# Mutating a nanobody against a Guelinviridae amidase

The target is an N-acetylmuramoyl-L-alanine amidase from Guelinviridae.

Target sequence: MKIIQSNIHFNGNKAGGNNPKEIIVHHSEHSTANVYDIDRWHKDKGWCGIGYHYFIDKQGNIYTGRPEDWTGAHCIDHNTKSIGICLQGRLQTEKVTDPQYKALLWLIQDIKNRRGNMPVYGHKELNSTDCPGNLDLDKLRRDLNNEVVDTNDDEYRENATVVNVSSYLNVRSKPSDEIIGKLFPNERLQVNWVDSDYLGWYYVTYRVNGTNKLKNGYVSAKYIKKD

Starting nanobody, numbered sequentially: QVQLQESGGGLVQAGGSLRLSCAASERTFSIDDIGWFRQAPGREREFLAQIFVKSGSTYYAESVKDRTTISRDNAKNTVYLEMNNLNADDTGIYFCAANAGPFSISPKGWDYWGQGTQVTVSS

The two are predicted to dock like this:
């Protein structure tokens, strides 16, 4: 996953003003509008440009909007203390796509890794709106806590082995944090392409022993041998 | 305080056209968007079109954009909706609405509403 620089020009001088303490998820209400369409519409309202900090299209591409330290224009009473993420689509009448949802999970985790843990809300939980439609916000929050709900995922591919442990390896919610699971010697797992190894940690997907449940978490890279 | 008054409804023949007016009060300058919704019998309000007050740009629902025009007369503080090639499915109450917040096509995202004007399309 990577973040694409949109290179949007913002009208006027808008540096600063935001101290993010929460993440707020939106939808665009438009099935095909891209990040530049949203920017144009927000400029049509007289704003300096797109009010969200990020935009995720249906293919799972992540685009920048406003810089994260800039005051947003996406959620009344929350614009100086939040990061706004907009999903392409009208989620009352269509579902978030699998690539789009995967990108959303990744982006939220990237923000939390840089800024610390923070609550995640949908727009309708904070203001009087239907945004972000029928997106399951409770499931989103569960998935962000590394609960994996489906073993029919054709994308699960074991590519690494737990090594050099005598009893078990702790799986953590984020590097050097809460223990959420255990892996045992010689257990097979998937090392993901999340770029967490600069901290000496891999983001992994593993099968919970004795179940069909997949779970995500962080493990010390010291105890993992990739194939 | 924003007040909105629709006019121009009535009976229209199938294949005909409508032109609705929405007169907006000049008592407040906090309005970003003025738009039109309609409500068919037994259905929820449906977004049709809006104009961005500051820029004059327009946005249309996909279902009606080929036959619908929204426009304004700044001197009269009036927004117009024209719709052509009417059919029975266009029967309903047409509402003018105004929004001072984020762009939305959901009725719940609009702050101010007129009383509505009935349009009936006969065959």
């Amino acid at each position: 996953m990577k973040i694409i620089q949109s290179n949007i020009h913002f009208n006027g001088n808008k540096a600063g003003g935001n101290n993010p303490k929460e993440i707020i998820v939106h939808h665009s209400e438009h099935s095909t509008a891209n990040v530049y369409d949203i920017d144009r519409w927000h400029k049509d309202k007289g704003w300096c440009g797109i009010g969200y900090h990020y935009f995720i299209d249906k293919q799972g591409n992540i685009y920048t909007g406003r810089p994260e330290d800039w005051t947003g224009a996406h959620c009344i009473d929350h614009n100086t203390k939040s990061i706004g993420i907009c999903l392409q689509g009208r989620l009352q009448t269509e579902k978030v796509t699998d690539p789009q949802y995967k990108a959303l999970l990744w982006l939220i985790q990237d923000i939390k890794n840089r800024r610390g843990n923070m609550p995640v809300y949908g727009h309708k939980e904070l203001n009087s709106t239907d945004c972000p439609g029928n997106l399951d916000l409770d499931k989103l929050r569960r998935d962000l806590n590394n609960e994996v709900v489906d073993t029919n995922d054709d994308e699960y591919r074991e590519n690494a082995t737990v090594v050099n442990v005598s009893s078990y390896l702790n799986v953590r919610s984020k590097p050097s944090d809460e223990i959420i699971g255990k892996l045992f010697p010689n257990e097979r797992l998937q090392v993901n392409w999340v770029d967490s190894d600069y901290l000496g940690w891999y983001y992994v997907t593993y099968r919970v022993n004795g179940t069909n449940k997949l779970k995500n978490g962080y493990v010390s890279a010291k105890y993992i041998k990739k194939d | 305080q924003v007040q909105l008054q629709e006019s121009g409804g009535g009976l229209v023949q199938a294949g005909g056209s409508l032109r609705l007016s929405c007169a907006a009060s000049e008592r407040t300058f906090s309005i970003d968007d003025i738009g039109w919704f309609r409500q068919a019998p037994g259905r929820e309000r449906e977004f049709l079109a809006q104009i961005f007050v500051k820029s004059g740009s327009t946005y249309y629902a996909e279902s009606v954009k080929d036959r619908t025009t929204i426009s304004r007369d700044n001197a009269k503080n009036t927004v117009y909706l024209e719709m052509n090639n009417l059919n029975a499915d266009d029967t309903g109450i047409y509402f003018c609405a105004a929004n001072a917040g984020p762009f939305s096509i959901s009725p719940k995202g609009w702050d101010y509403w007129g009383q509505g004007t009935q349009v009936t399309v006969s065959s």

All structures here are computed, and each change in binding reflects how a prediction model rates the mutant's interface rather than any measurement.

## K54R

With K54R in CDR2, the nanobody is predicted to bind more weakly. The original lysine rests against target G46, in a loop. Arginine keeps the charge but has a broader tip, which may fit less easily, though the mutant cannot be placed reliably enough to tell. The starting design remains the parent.

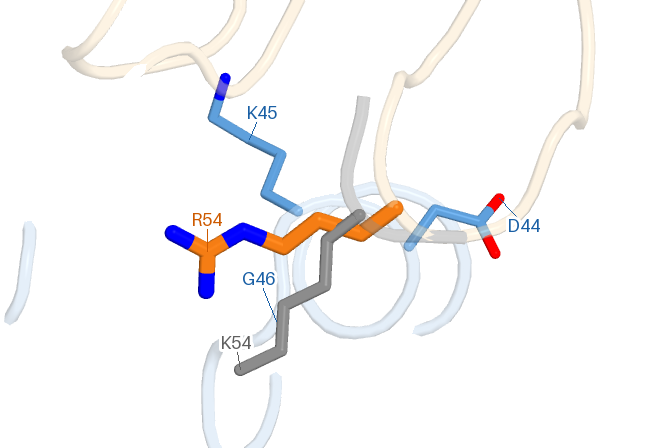
K54R beside target D44, K45 and G46, with the old side chain gray, the new one orange and target residues blue. Here and below, any dashes link polar atoms that lie close in one sampled model; the text counts only contacts that most of the models share.

## F52D and I105G

Predicted affinity falls when F52D in CDR2 is paired with I105G in CDR3. In the parent, F52 lies against target W41, D44 and K45 on a helix, while I105 covers target E29 and R90. The mutant has no dependable pose. Both mutations remove nonpolar surface, and aspartate could also repel target D44, so either may be responsible.

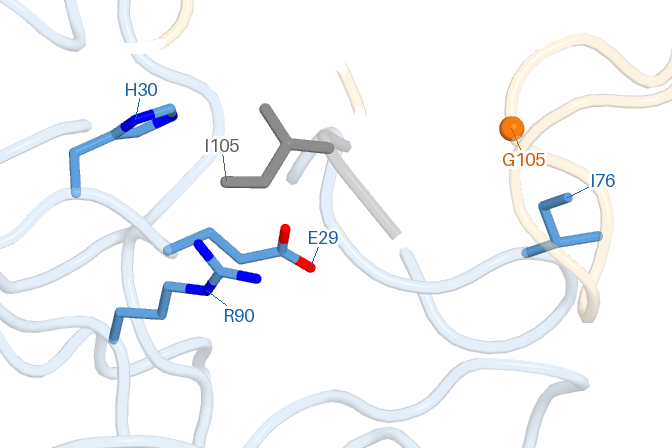
I105G overlaid on the parent's pose, near target E29, H30, I76 and R90.

## D32L and F103M

Together, D32L in CDR1 and F103M in CDR3 are predicted to diminish binding. D32 only grazes target K45 and W47, whereas F103 sits against target H30 and W41. Flexible methionine may be a poor substitute for a ring among rings, but the mutant's placement is uncertain and the two effects cannot be separated.

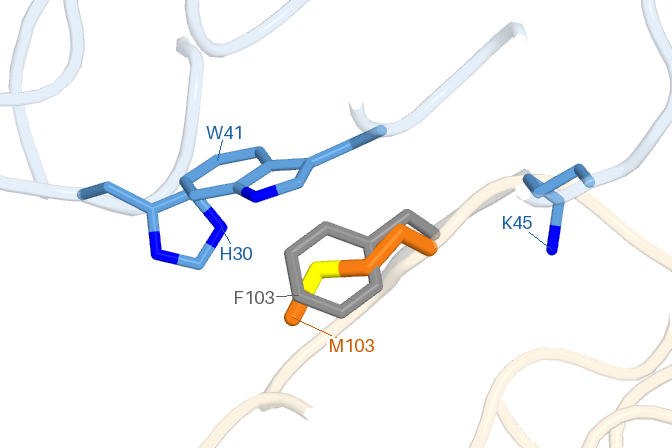
F103M overlaid on the parent's pose, near target H30, W41 and K45.

## D111N

The CDR3 mutant D111N is predicted to bind much more tightly and becomes the parent. Neither aspartate nor asparagine makes a lasting target contact here. Elsewhere, nanobody P102 gains a backbone hydrogen bond to target H42 and settles against target Y52 and H74. Nanobody Y59 leaves target W41, and K108 loses its salt bridge to target D130. Removing the charge may change how CDR3 sits, an indirect effect that the contacts do not establish.

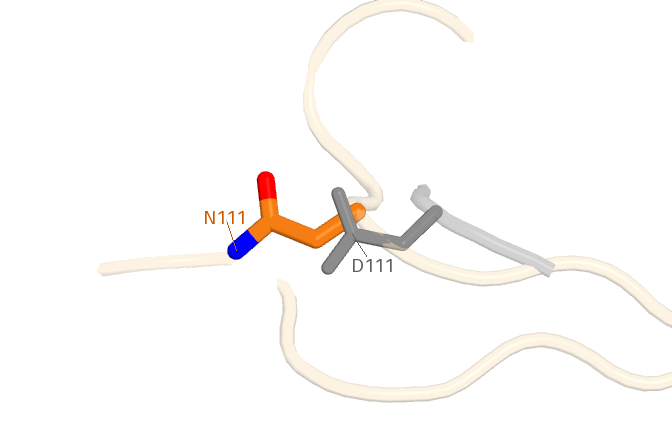
D111N, with no target residue close enough to draw.

## S104R and K108T

Predicted affinity falls sharply with S104R and K108T, both in CDR3. The small serine hydrogen bonds to target E29, while arginine leans on E29 and bonds to the target backbone at H27. Threonine replaces the lysine's packing against target T129 and D130 with a hydrogen bond to D130. Meanwhile, nanobody F52, S57 and Y59 all lose contacts, suggesting that the new CDR3 arrangement comes at CDR2's expense.

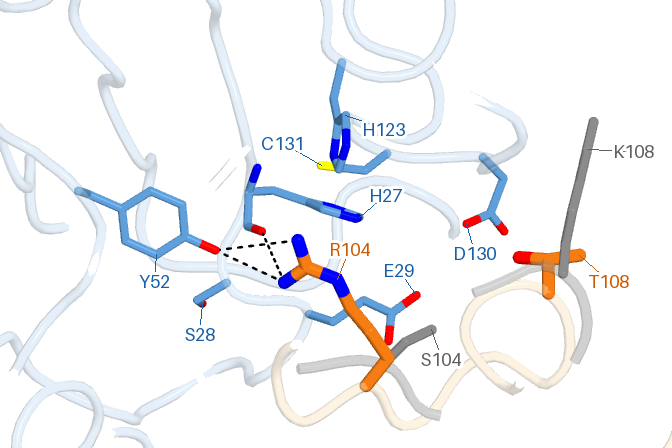
S104R and K108T among target residues including H27, E29 and D130.

## K54R on the D111N parent

In this background, K54R is predicted to bind far more weakly. Arginine keeps the contact with target G46, adds K45 and forms a backbone-to-backbone hydrogen bond with D44. However, nanobody S57 loses its hydrogen bond to target D44, and P102 trades target H42 and Y52 for W47. With gains as well as losses, the contacts do not clearly explain the drop.

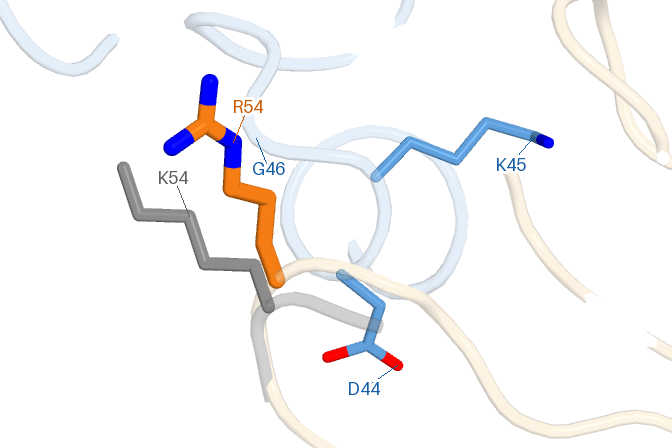
K54R in the D111N background, beside target D44, K45 and G46.

## F29S

F29S in CDR1 leaves predicted affinity about the same and is not carried forward. Neither side chain steadily touches the target. Nanobody P102 loses target H42 and Y52 here too, while K54 reaches target K45 and K108 regains its salt bridge to target D130. Those P102 contacts therefore seem dispensable, or at least replaceable.

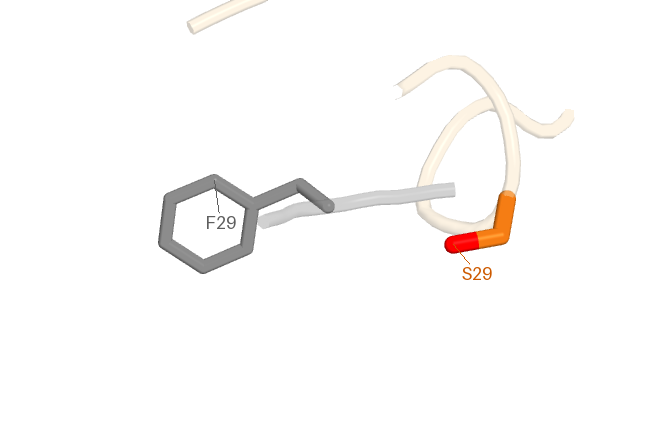
F29S with the parent overlaid on the mutant's pose, and no target residue near enough to draw.

## F52H

On its own, F52H is predicted to diminish binding greatly. Phenylalanine's contacts with target W41, D44 and K45 give way to no convincing bound arrangement. Histidine is aromatic but smaller and more polar, so this stretch of helix probably favors a nonpolar ring.

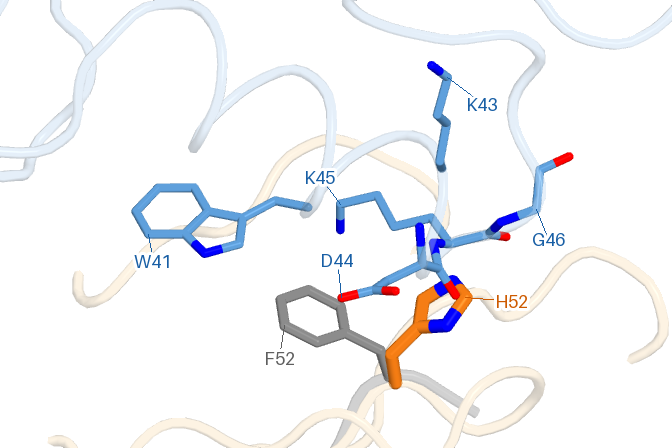
F52H overlaid on the parent's pose, near target W41, K43, D44, K45 and G46.

## P102F

The CDR3 mutant P102F is predicted to bind more weakly. Phenylalanine keeps target H74 and reaches W47, C75, I76 and H123, but gives up proline's contacts with target H42 and Y52. Nanobody S106 also loses a hydrogen bond to target E29. Proline's restraint on the loop may be worth more than the extra surface of a large ring.

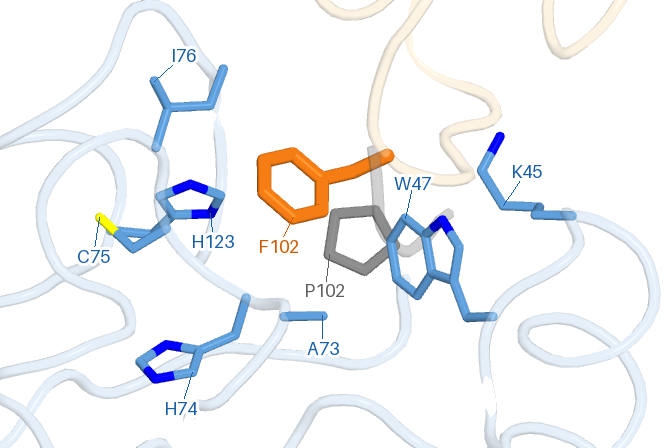
P102F among target residues including W47, H74, C75, I76 and H123.

## F52Y and I105Q

With F52Y and I105Q, predicted affinity falls steeply, and no trustworthy complex emerges. Tyrosine adds a hydroxyl to the ring facing target W41, D44 and K45. Glutamine puts a flexible amide where branched isoleucine meets target E29 and R90. Added polarity at either site could be the cause.

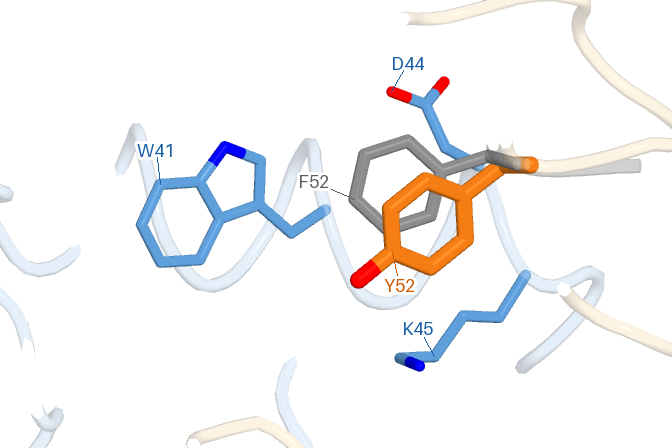
F52Y overlaid on the parent's pose, near target W41, D44 and K45.

## K54R and S55Y

Combining K54R with S55Y in CDR2 is predicted to diminish binding severely. In the parent, K54 touches target G46, and S55 nestles against target D44 and hydrogen bonds to it. Tyrosine may be too long for that role, but the mutant's pose is unresolved. K54R alone already does very poorly on this parent, so S55Y's share is unknown.

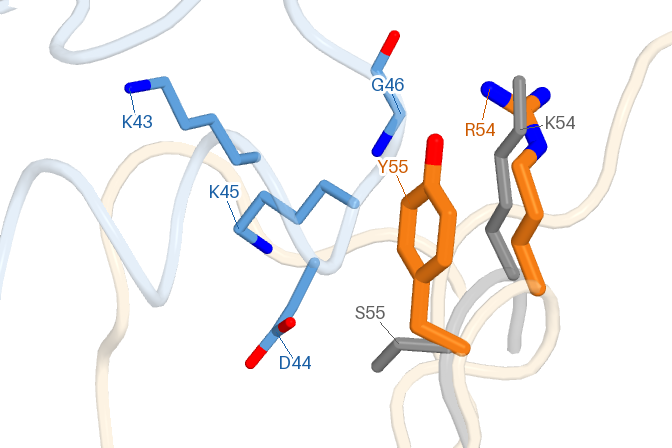
S55Y and K54R overlaid on the parent's pose, near target K43, D44, K45 and G46.

## F52R and I105H

The mutant carrying F52R and I105H is predicted to bind much more weakly. It finds no well-defined position on the target. Arginine would replace the ring beside target W41 and K45 with a positive charge, and histidine would change the shape presented to target E29 and R90. Lost hydrophobic packing is again a plausible reason.

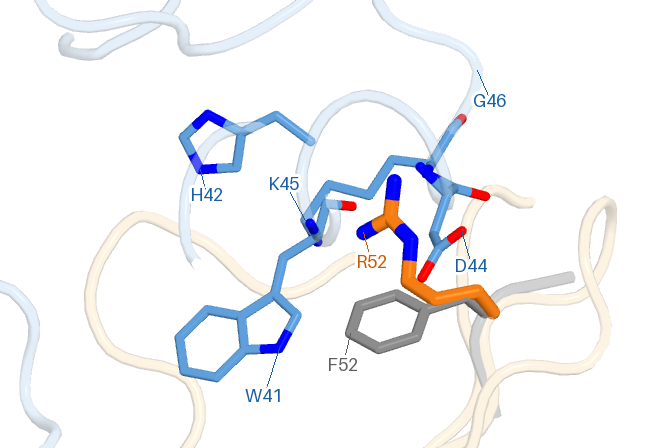
F52R overlaid on the parent's pose, near target W41, H42, D44, K45 and G46.

## K54R and N99Q

Predicted affinity rises when K54R comes with N99Q in CDR3, and both join D111N in the new parent. Position 54 moves from target G46 to K45, lying against it and hydrogen bonding to its backbone. N99 has no stable target contact, and the longer glutamine just brushes target K45. Nanobody D32 and P102 now rest on target W47 and Y59 returns to target W41, while P102 releases target H42 and Y52.

Only N99Q separates this mutant from the K54R single mutant on the same parent. Glutamine thus makes the difference when arginine is present, perhaps by adjusting the loops around target K45. Its effect alongside lysine is untested.

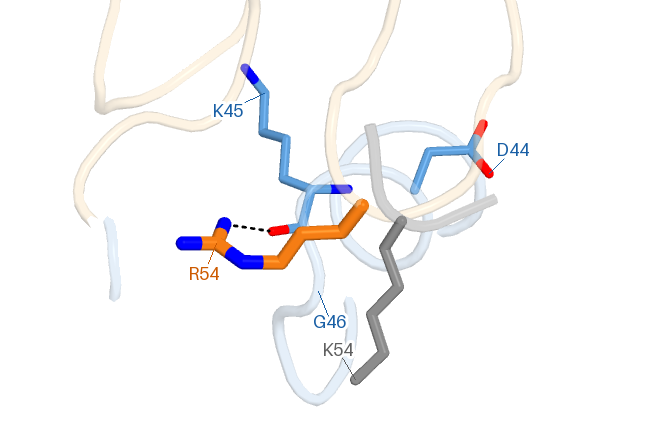
K54R in the mutant that also carries N99Q, beside target D44, K45 and G46.

## D33E and F52Y

D33E in CDR1 plus F52Y is predicted to diminish binding drastically. D33 forms a salt bridge with target K45, which F52 also touches. Glutamate keeps the charge but may overreach, and tyrosine again adds a hydroxyl by the helix. The mutant cannot be positioned with confidence, and neither mutation is tested alone.

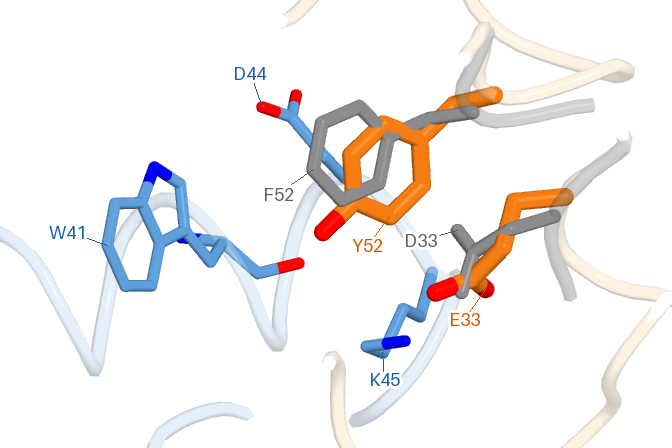
F52Y and D33E overlaid on the parent's pose, near target W41, D44 and K45.

## R54E

Reversing the charge with R54E makes predicted affinity fall a long way. Glutamate lies against target K45 and G46 but cannot donate arginine's hydrogen bond to the K45 backbone. Nanobody S55 gains a bond to the backbone of target D44, while P102 loses target W47. The missing donor and repulsion from target D44 may both contribute.

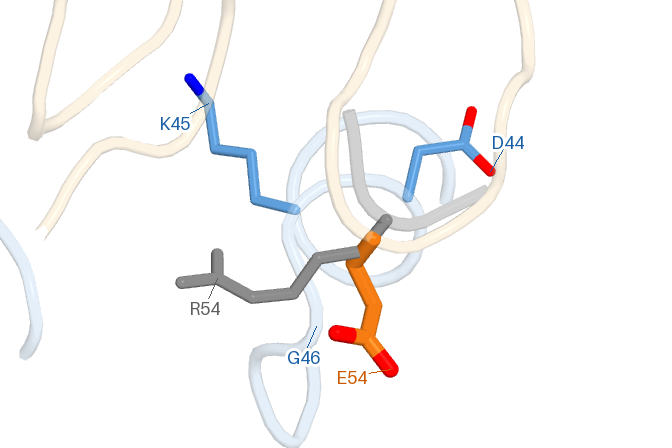
R54E beside target D44, K45 and G46.

## Y59P and S106T

With Y59P in CDR2 and S106T in CDR3, the nanobody is predicted to bind far more weakly. Y59 hydrogen bonds to target H30 and lies against H30 and W41, while the S106 backbone bonds to target E29. Proline removes the aromatic ring and hydroxyl and constrains the backbone, making it the likelier culprit. Still, the modelled complex is unreliable, and threonine's branch could also matter.

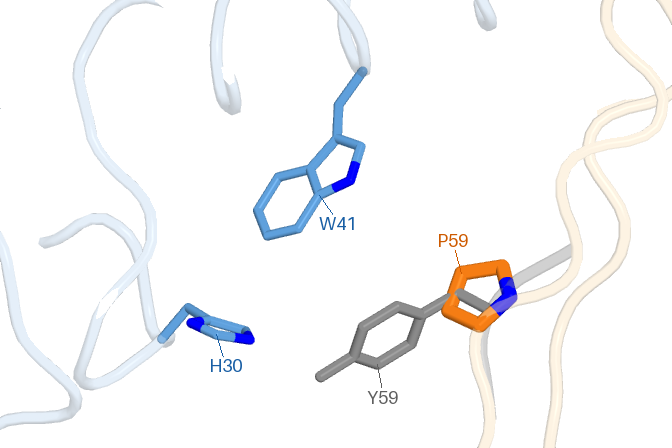
Y59P overlaid on the parent's pose, near target H30 and W41.

## The resulting design: K54R, N99Q and D111N

The best design overall carries K54R, N99Q and D111N. It is predicted to bind much more tightly than the starting nanobody, through a confidently modelled interface.

Final sequence: QVQLQESGGGLVQAGGSLRLSCAASERTFSIDDIGWFRQAPGREREFLAQIFVRSGSTYYAESVKDRTTISRDNAKNTVYLEMNNLNADDTGIYFCAAQAGPFSISPKGWNYWGQGTQVTVSS

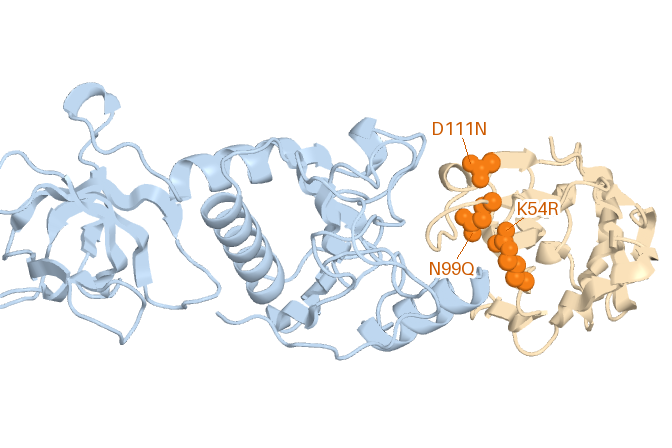
The final complex, with the target pale blue, the nanobody pale orange and the side chains of K54R, N99Q and D111N as orange spheres.

At the target's W41–K45 helix, the predictions favor a nonpolar ring surrounded by polar partners. Nanobody F52 supplies the ring, and every mutant replacing it fares worse. D33 pairs with target K45, and the small hydroxyl side chains of S55 and S57 bond to target D44. Aromatic Y59 and F103 cover target W41.

In CDR3, they favor proline at 102 by target W47 and H74. They also favor keeping compact S104, hydrophobic I105 and S106 along target E29, and K108 by target D130, although that evidence comes from paired mutations. Off the contact surface, neutral asparagine is preferred to aspartate at 111.

The changes to avoid are polar replacements at 52, glutamate or unsupported arginine at 54, and probably extra bulk at 102 or 104. Arginine at 54 is favored only alongside Q99, so those two are best kept together.